Client: The target is homoserine dehydrogenase from Bacteroidota, possibly just one domain: MFSGSLSYLFNNFSENQSLFSEVLLKARELGYTEPDPREDLDGMDVARKLLILAREIGLESEMDDVEIQNLIPEALQNEDDFDSFLQHKEELDIHYKKLKSSLKENEVLRYIGDLDVEKHQLNVKLIKVDKNSPLGGIKNADSIFEIYTSGYGDHPLIIQGAGAGAEVTARGVYTDILKIGNQL

The starting design is a 70-residue minibinder: EIFSISIDDDDDDDDDELLTRLAIAVVELYLDNDNDDQPIIYPFNISSDLLFRVVVPVLKKFGGRVRFII

Predicted structure:
């Protein structure tokens, strides 16, 4: 599974009048999804990455600890293949049309991994965010991390995969940051 | 005011370690600063390696929360 497929899907679904099934089939046609796009929609790839992250920082997490919001409506989760799944695309589209209609004017949908270290909470979920926020402002199939440290939850560190445009001279940057820190 | 950070990948192992120390130092500066601007790091590509080299050390040291799309 390519990590950019869900970013493409929700960037295009949230910004356009297209049906969810139409955006999904377009993503498949363009090669952003697996041949069976249902493999991109169950949240397991994000959940595995969350679990790896949690274990690396020292949490004793298991897959059962990850709360996963499956993007496939429950009634459609047991179809034999993608063609059978598509026979129910009207139900899929009604589901996402209702969700999109619940958005405020400046809100968009994003599917995220969310790790709260203090509460030991691992969530894969579809959320509503302001389109001008970091998560709402990403384009195409870009990736982003929002890192909130304890005590400073209002102002995250943003790491964003914008392609070319950022460059770090490793030796000089470390020295400059230490100088700024000492002056504060 | 906006931080602009450039990454030189002439030496992968040294650059990775320095990127990790940079991310930690940027968070420390952010925590000590009254400035409302959000620090943004734009590496060439975000990969699972960035997850381990930046996010893991920061969360180990400071605790907190991460939200991501990858």

Where does it sit?

Consultant: The binder's last strand pairs with two target strands, around Gly113 to Leu115 and Ile144 to Tyr148. Its second helix meets target Ile52, Ile57 and Phe145, while its first reaches target Leu157 and Ile180. All structures and outcomes here are computed, with no measurements behind them. Each round is compared with the template, the best design so far.

Client: Does p.Asp36Gln/p.Gln38Arg retain, exceed or fall short of the starting design's binding?

Consultant: It is predicted to retain it, and the template stays. A fleeting contact with target His155 simply passes from binder loop position 36 to 38.

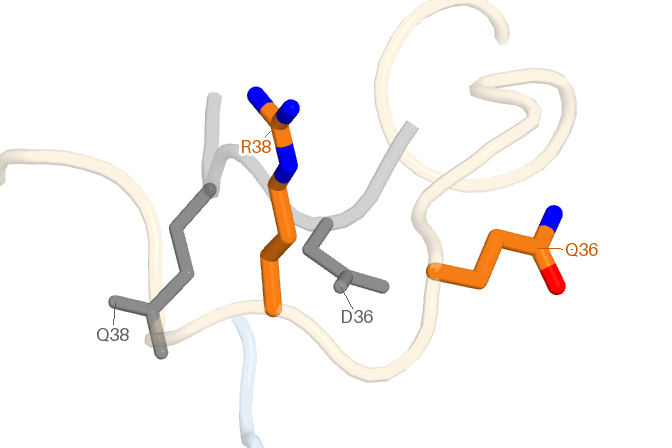
The p.Asp36Gln/p.Gln38Arg site, old side chains gray and new ones orange, with no target residue near enough to appear in blue. Throughout, dashed lines are the polar contacts of just the one model drawn; the text counts only contacts that most of the models share.

Client: How does p.Ile7Asn/p.Leu59Gln fare?

Consultant: Far worse in the prediction, with no reliable pose. In the template, binder Ile7 only grazes the target, while Leu59, on the second helix, rests against target Ile57. A polar amide probably suits that greasy spot poorly, though neither substitution is tested alone.

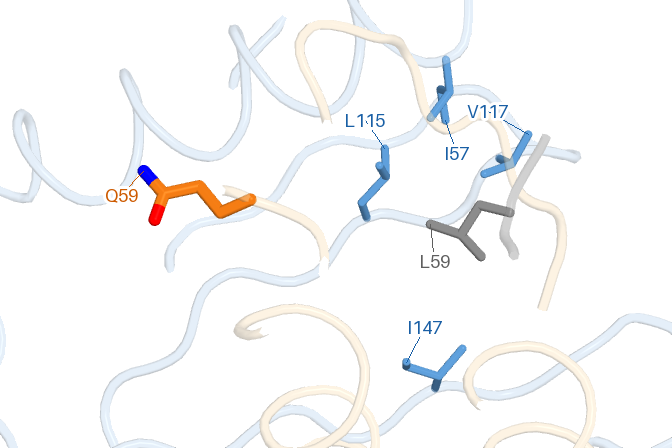
Binder p.Leu59Gln overlaid on the template's pose, near target Ile57, Leu115 and Val117.

Client: True or false: p.Leu29Met/p.Val66Lys boosts affinity.

Consultant: False; predicted affinity drops, and the pose is uncertain. Template Leu29 touches target Ile180 and Leu184, and Val66, in the binder's last strand, lies against target Leu115 and Phe145. Burying a charge there is a plausible cost.

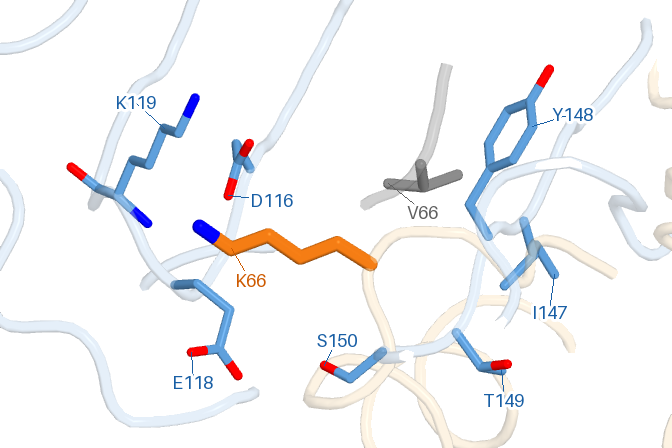
Binder p.Val66Lys overlaid on the template's pose, near target Asp116, Ile147 and Tyr148.

Client: Does p.Tyr42Phe/p.Pro43Gln/p.Gly64Lys match, exceed or trail the template?

Consultant: Its predicted binding far exceeds the template's, so it becomes the template. The pose shifts. Binder positions 42 and 43, in the second strand, previously just brush target Gln160. Now Phe42 contacts target Leu157 and forms backbone hydrogen bonds with Ile158 and Gln160, while binder Gln43 leans on that glutamine. Binder Lys64 keeps glycine's backbone bond to target Val117, adding one to Tyr148 and a salt bridge to Glu118. Removing proline may help the strand pair, but the credit cannot be divided.

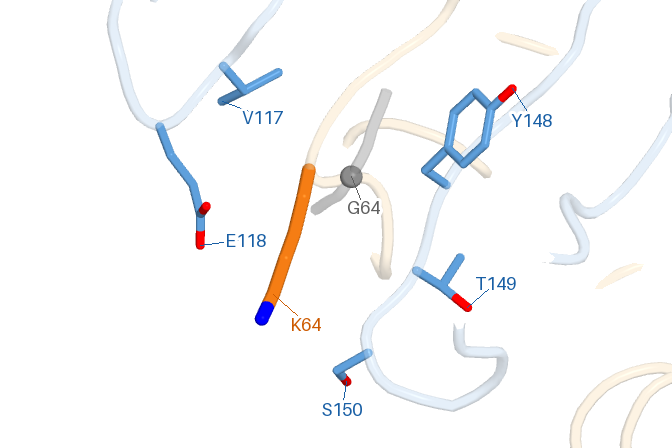
Binder p.Gly64Lys beside target Val117, Glu118 and Tyr148.

Client: How does p.Gln38Ser/p.Phe44Tyr compare?

Consultant: It is predicted to fare worse. Binder Tyr44 keeps phenylalanine's backbone bonds and contact with target Ile159, and loop residue Ser38 gains a backbone bond to target Tyr152. Binder Tyr30 loses target Thr149, but the local contacts don't explain the decline.

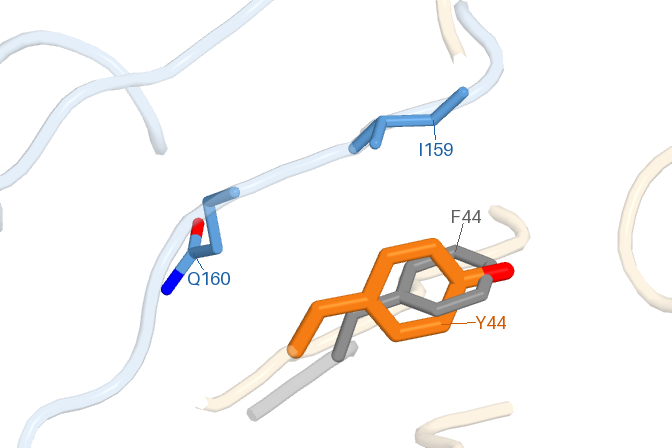
Binder p.Phe44Tyr beside target Ile159 and Gln160.

Client: True or false: p.Leu59Phe/p.Phe62Met raises affinity.

Consultant: True, modelled affinity rises, and both substitutions join the template. Binder Leu59 touches target Leu53 and Ile57; phenylalanine also reaches Leu115 and Val117, probably filling that hydrophobic pocket better. Binder Met62 keeps the loop's contact with target Thr149. Elsewhere, binder Lys60 gains a salt bridge to target Glu56, while binder Lys64 loses its own. Neither substitution is isolated.

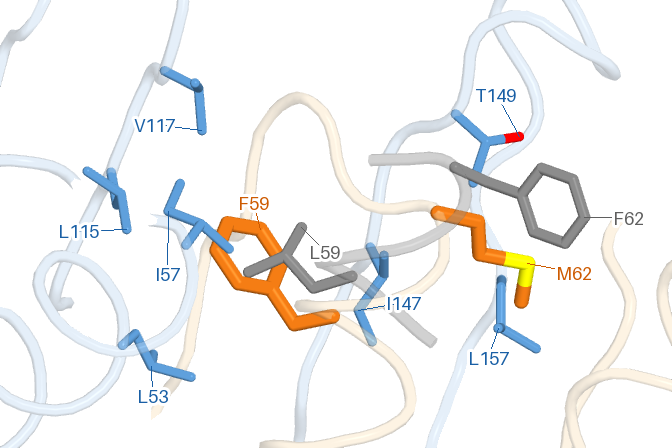
Binder p.Leu59Phe/p.Phe62Met among target Leu53, Ile57, Leu115, Val117 and Thr149.

Client: Does p.Arg21Glu/p.Asn35Pro/p.Asp37Gly retain, gain or lose binding?

Consultant: Predicted binding is retained, and the template stands. Binder helix position 21 has no lasting contact with either charge. In the binder's loop, Pro35 newly meets target His155, which position 37 still only skims.

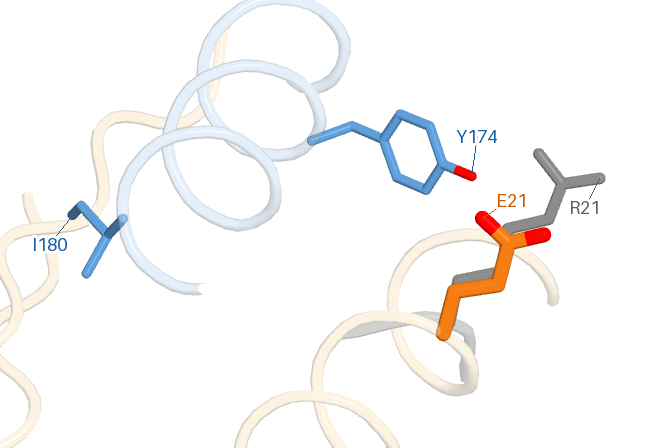
Binder p.Arg21Glu with target Tyr174 and Ile180.

Client: How does p.Asp49Pro/p.Gly63His/p.Arg65Tyr do?

Consultant: Far worse, by prediction. Binder Tyr65 trades arginine's salt bridge with target Asp114 for a hydrogen bond. Binder His63 meets target Ile57, where glycine makes only glancing contacts, and position 49 stays marginal. The lost charge may matter, as may backbone strain from adding a helix proline or removing a loop glycine.

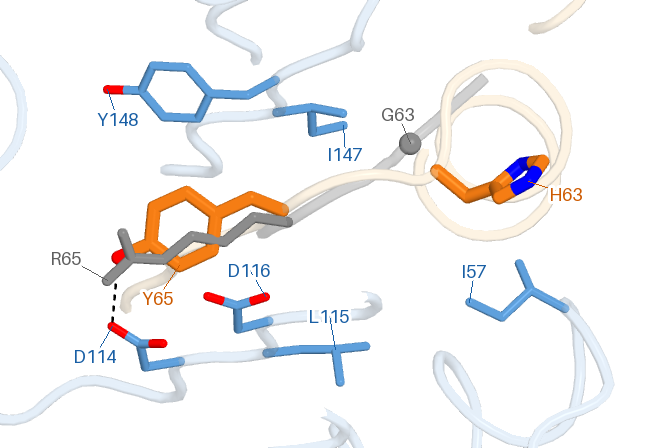
Binder p.Gly63His/p.Arg65Tyr with target Ile57, Asp114 and Tyr148.

Client: True or false: p.Phe52Tyr/p.Arg65Ile improves affinity.

Consultant: False; computed affinity falls sharply. The pose moves, and binder Ile65 meets target Ile57 and Ile147, giving up the Asp114 salt bridge and Tyr148 backbone pairing. Binder Tyr52 brings a hydroxyl to the nonpolar patch at target Leu53 and Phe145. Both variants lacking Arg65 do badly, which suggests it matters, although both carry other substitutions.

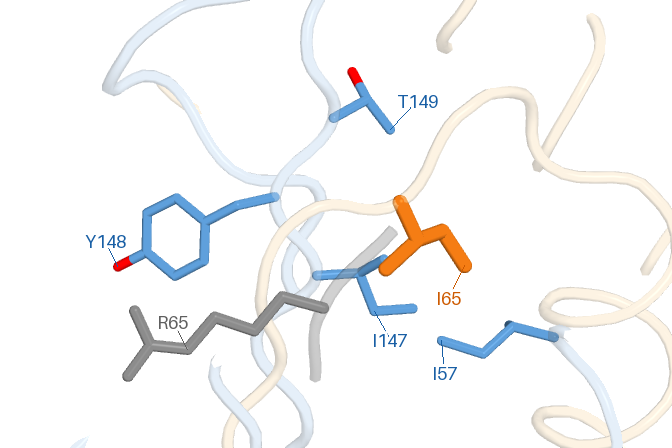
Binder p.Arg65Ile, with the template overlaid on the variant's pose, near target Ile57 and Ile147.

Client: Does p.Gln38Gly/p.Ile70Ser match, exceed or trail the template?

Consultant: It matches its predicted binding and is not kept. The binder's terminal Ile70 lies against target Asp45, Val46 and Lys49; serine instead hydrogen-bonds to that lysine and touches target Phe145, apparently an even trade. Binder position 38 stays peripheral.

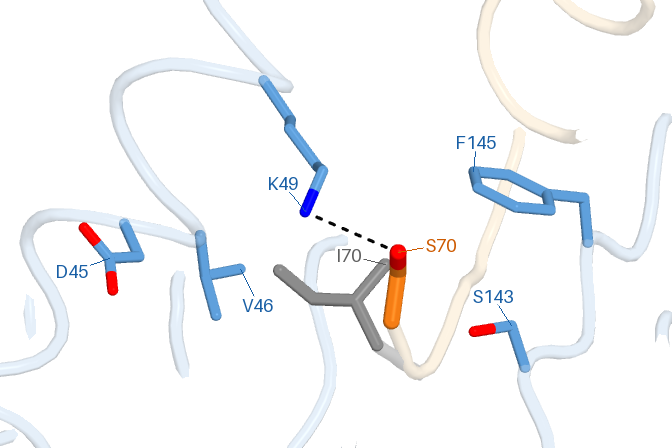
Binder p.Ile70Ser near target Asp45, Val46, Lys49 and Phe145.

Client: How does p.Phe42Tyr/p.Lys60Ser/p.Phe68Leu fare?

Consultant: Worse, as modelled. Binder Tyr42 preserves the strand pairing, but Ser60 loses the salt bridge to target Glu56. Binder Leu68 no longer reaches target Val46, Lys49 or Leu53, so it probably underfills the ring's pocket. Either loss could contribute.

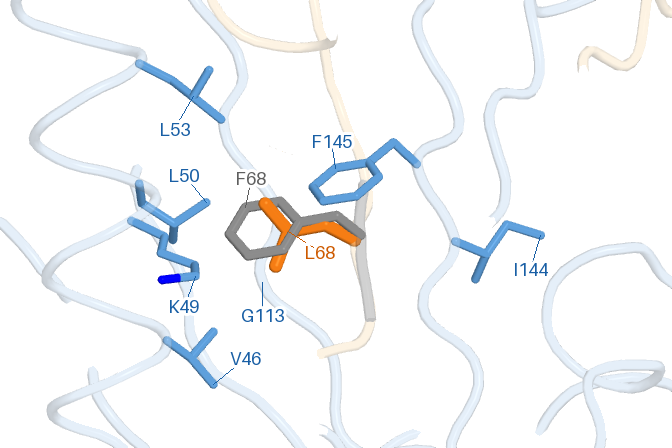
Binder p.Phe68Leu among target Val46, Lys49, Leu50, Leu53 and Phe145.

Client: True or false: p.Gln38Glu/p.Ser48Glu boosts affinity.

Consultant: False; predicted affinity stays level, leaving the template unchanged. Binder Glu48, on the second helix, swaps serine's hydrogen bond to target Ser143 for one to Ser3 and a salt bridge to Lys49. The cost of shedding water may offset that gain. Binder position 38 still hardly engages.

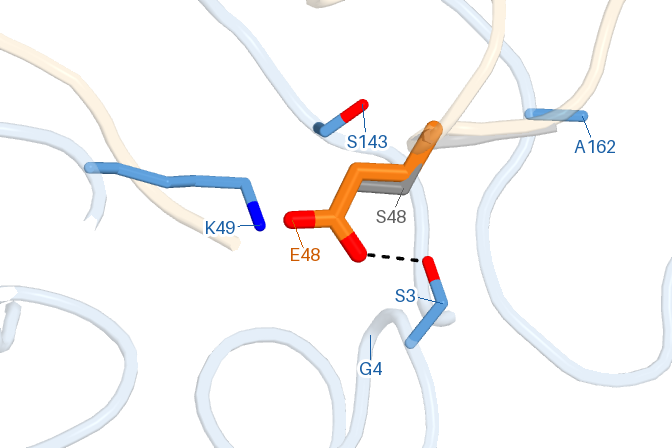
Binder p.Ser48Glu near target Ser3, Lys49 and Ser143.

Client: Does p.Ala25Gly/p.Asp36Glu/p.Phe59Asn retain, exceed or fall short of the template's binding?

Consultant: It is predicted to fall far short, with no dependable pose. Template Ala25 touches target Ile180, binder Asp36 is peripheral, and binder Phe59 fills the pocket by target Leu53 and Val117. As with glutamine earlier, a polar residue at 59 is a likely cause, though glycine may also loosen the first helix.

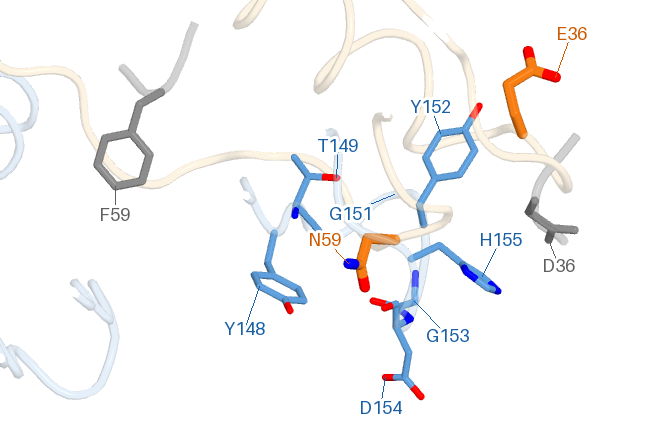
Binder p.Asp36Glu/p.Phe59Asn overlaid on the template's pose, near target Tyr148, Tyr152 and His155.

Client: How does p.Asn33Arg/p.Lys64Arg compare?

Consultant: It is expected to fare about equally, so the template stays. Binder Arg64 keeps lysine's backbone bonds to target Val117 and Tyr148, which may matter more than the side chain. Binder loop position 33 goes from no stable contact to grazing target Tyr152.

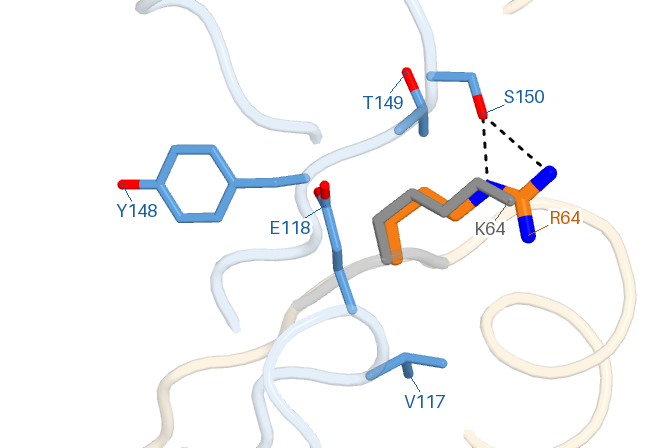
Binder p.Lys64Arg beside target Val117, Tyr148 and Ser150.

Client: True or false: p.Ser4Ala/p.Asp37Glu raises affinity.

Consultant: False; computed affinity holds level, and neither is kept. Position 4, in the binder's first strand, only skims the target either way. Binder Glu37 turns a faint contact with target His155 into a backbone hydrogen bond, without evident benefit.

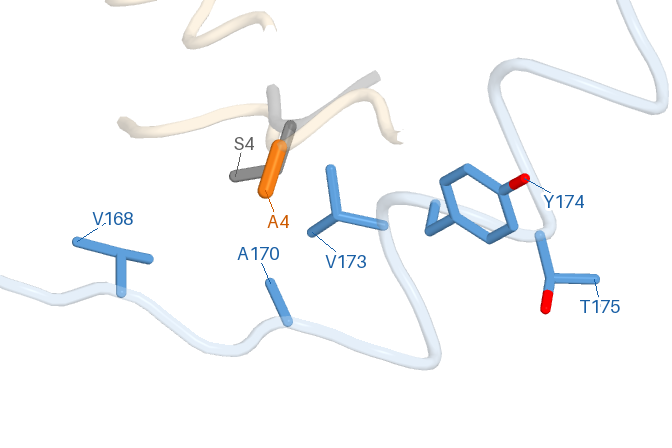
Binder p.Ser4Ala near target Val168, Val173 and Tyr174.

Client: Does p.Asp34Ala/p.Ile69Lys match, exceed or trail the template?

Consultant: It trails far behind in predicted binding. Binder Ile69 nestles among target Ile112, Leu135, Ile138 and Ile144. Lysine leaves most of that cluster and pairs its backbone with target Glu146 instead of Ile144, probably to avoid burying its charge. Binder Ala34's new contact with target Tyr152 does not compensate.

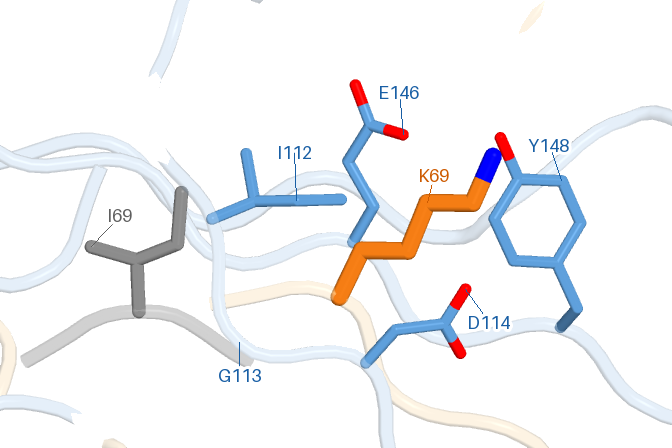
Binder p.Ile69Lys, with the template overlaid on the variant's pose, near target Ile112, Glu146 and Tyr148.

Client: How does p.Leu22Ile/p.Tyr30Arg/p.Phe44Lys do?

Consultant: Much worse in the prediction. Binder Arg30 touches target Tyr152, abandoning tyrosine's hydrogen bond to Thr149 and contact with Leu157. Binder Lys44 keeps its backbone bonds but loses target Ile159. Binder position 22 stays uninvolved, so lost aromatic packing is the likelier explanation.

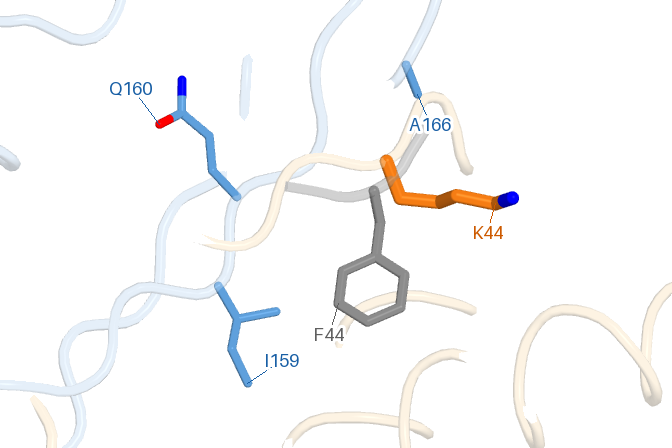
Binder p.Phe44Lys near target Ile159, Gln160 and Ala166.

Client: True or false: p.Phe52Asp/p.Phe68Ser/p.Ile69Tyr improves affinity.

Consultant: False; modelled affinity goes down. Binder Asp52 and Ser68 shed most of the phenylalanines' contacts, including target Lys49 and Leu53. Binder Tyr69 keeps isoleucine's partners and adds hydrogen bonds to target Ser7 and Asn11. That may soften the loss, but tyrosine is not tested alone.

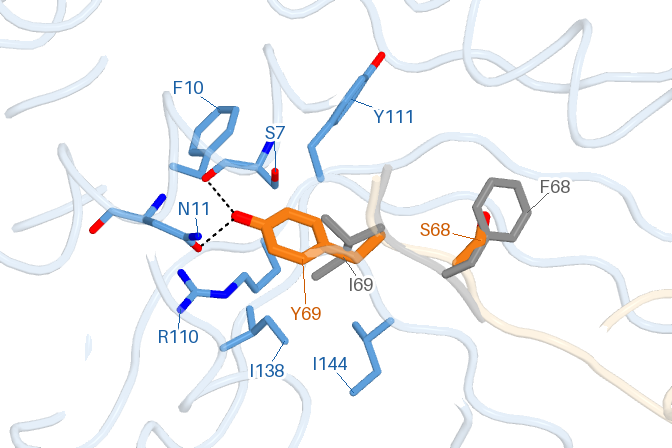
Binder p.Phe68Ser/p.Ile69Tyr with target Ser7, Asn11, Ile138 and Ile144.

Client: Which design is best overall?

Consultant: The one carrying p.Tyr42Phe/p.Pro43Gln/p.Leu59Phe/p.Phe62Met/p.Gly64Lys. It is predicted to bind far better than the start, with a confidently modelled interface: EIFSISIDDDDDDDDDELLTRLAIAVVELYLDNDNDDQPIIFQFNISSDLLFRVVVPVFKKMGKRVRFII

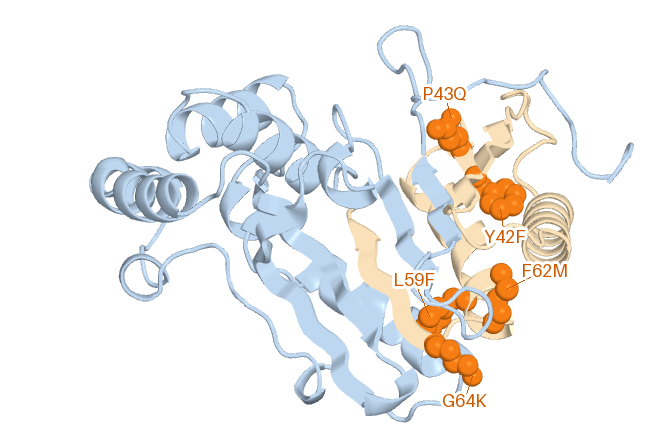
The final complex, target pale blue and binder pale orange, with side chains that differ from the start as orange spheres.

Client: What does this target want from a binder?

Consultant: The predictions favor backbone pairing supported by hydrophobic side chains. Binder residues 40 to 44 pair along target Ile158 to Ala162, and binder residues 64 to 69 run between two target strands.

On the binder, they favor phenylalanine at 44 against target Ile159, and at 52, 59 and 68 around target Leu53. Nonpolar Val66 and Ile69 suit the binder's last strand. Its Tyr30, Lys60 and Arg65 supply polar partners for target Thr149, Glu56 and Asp114, respectively.

They disfavor lysine at binder positions 44, 66 and 69, amides at 59, and smaller residues at 68, while changes in the loop from 33 to 38 show little sign of helping. Since every round combines substitutions, these preferences remain inferences.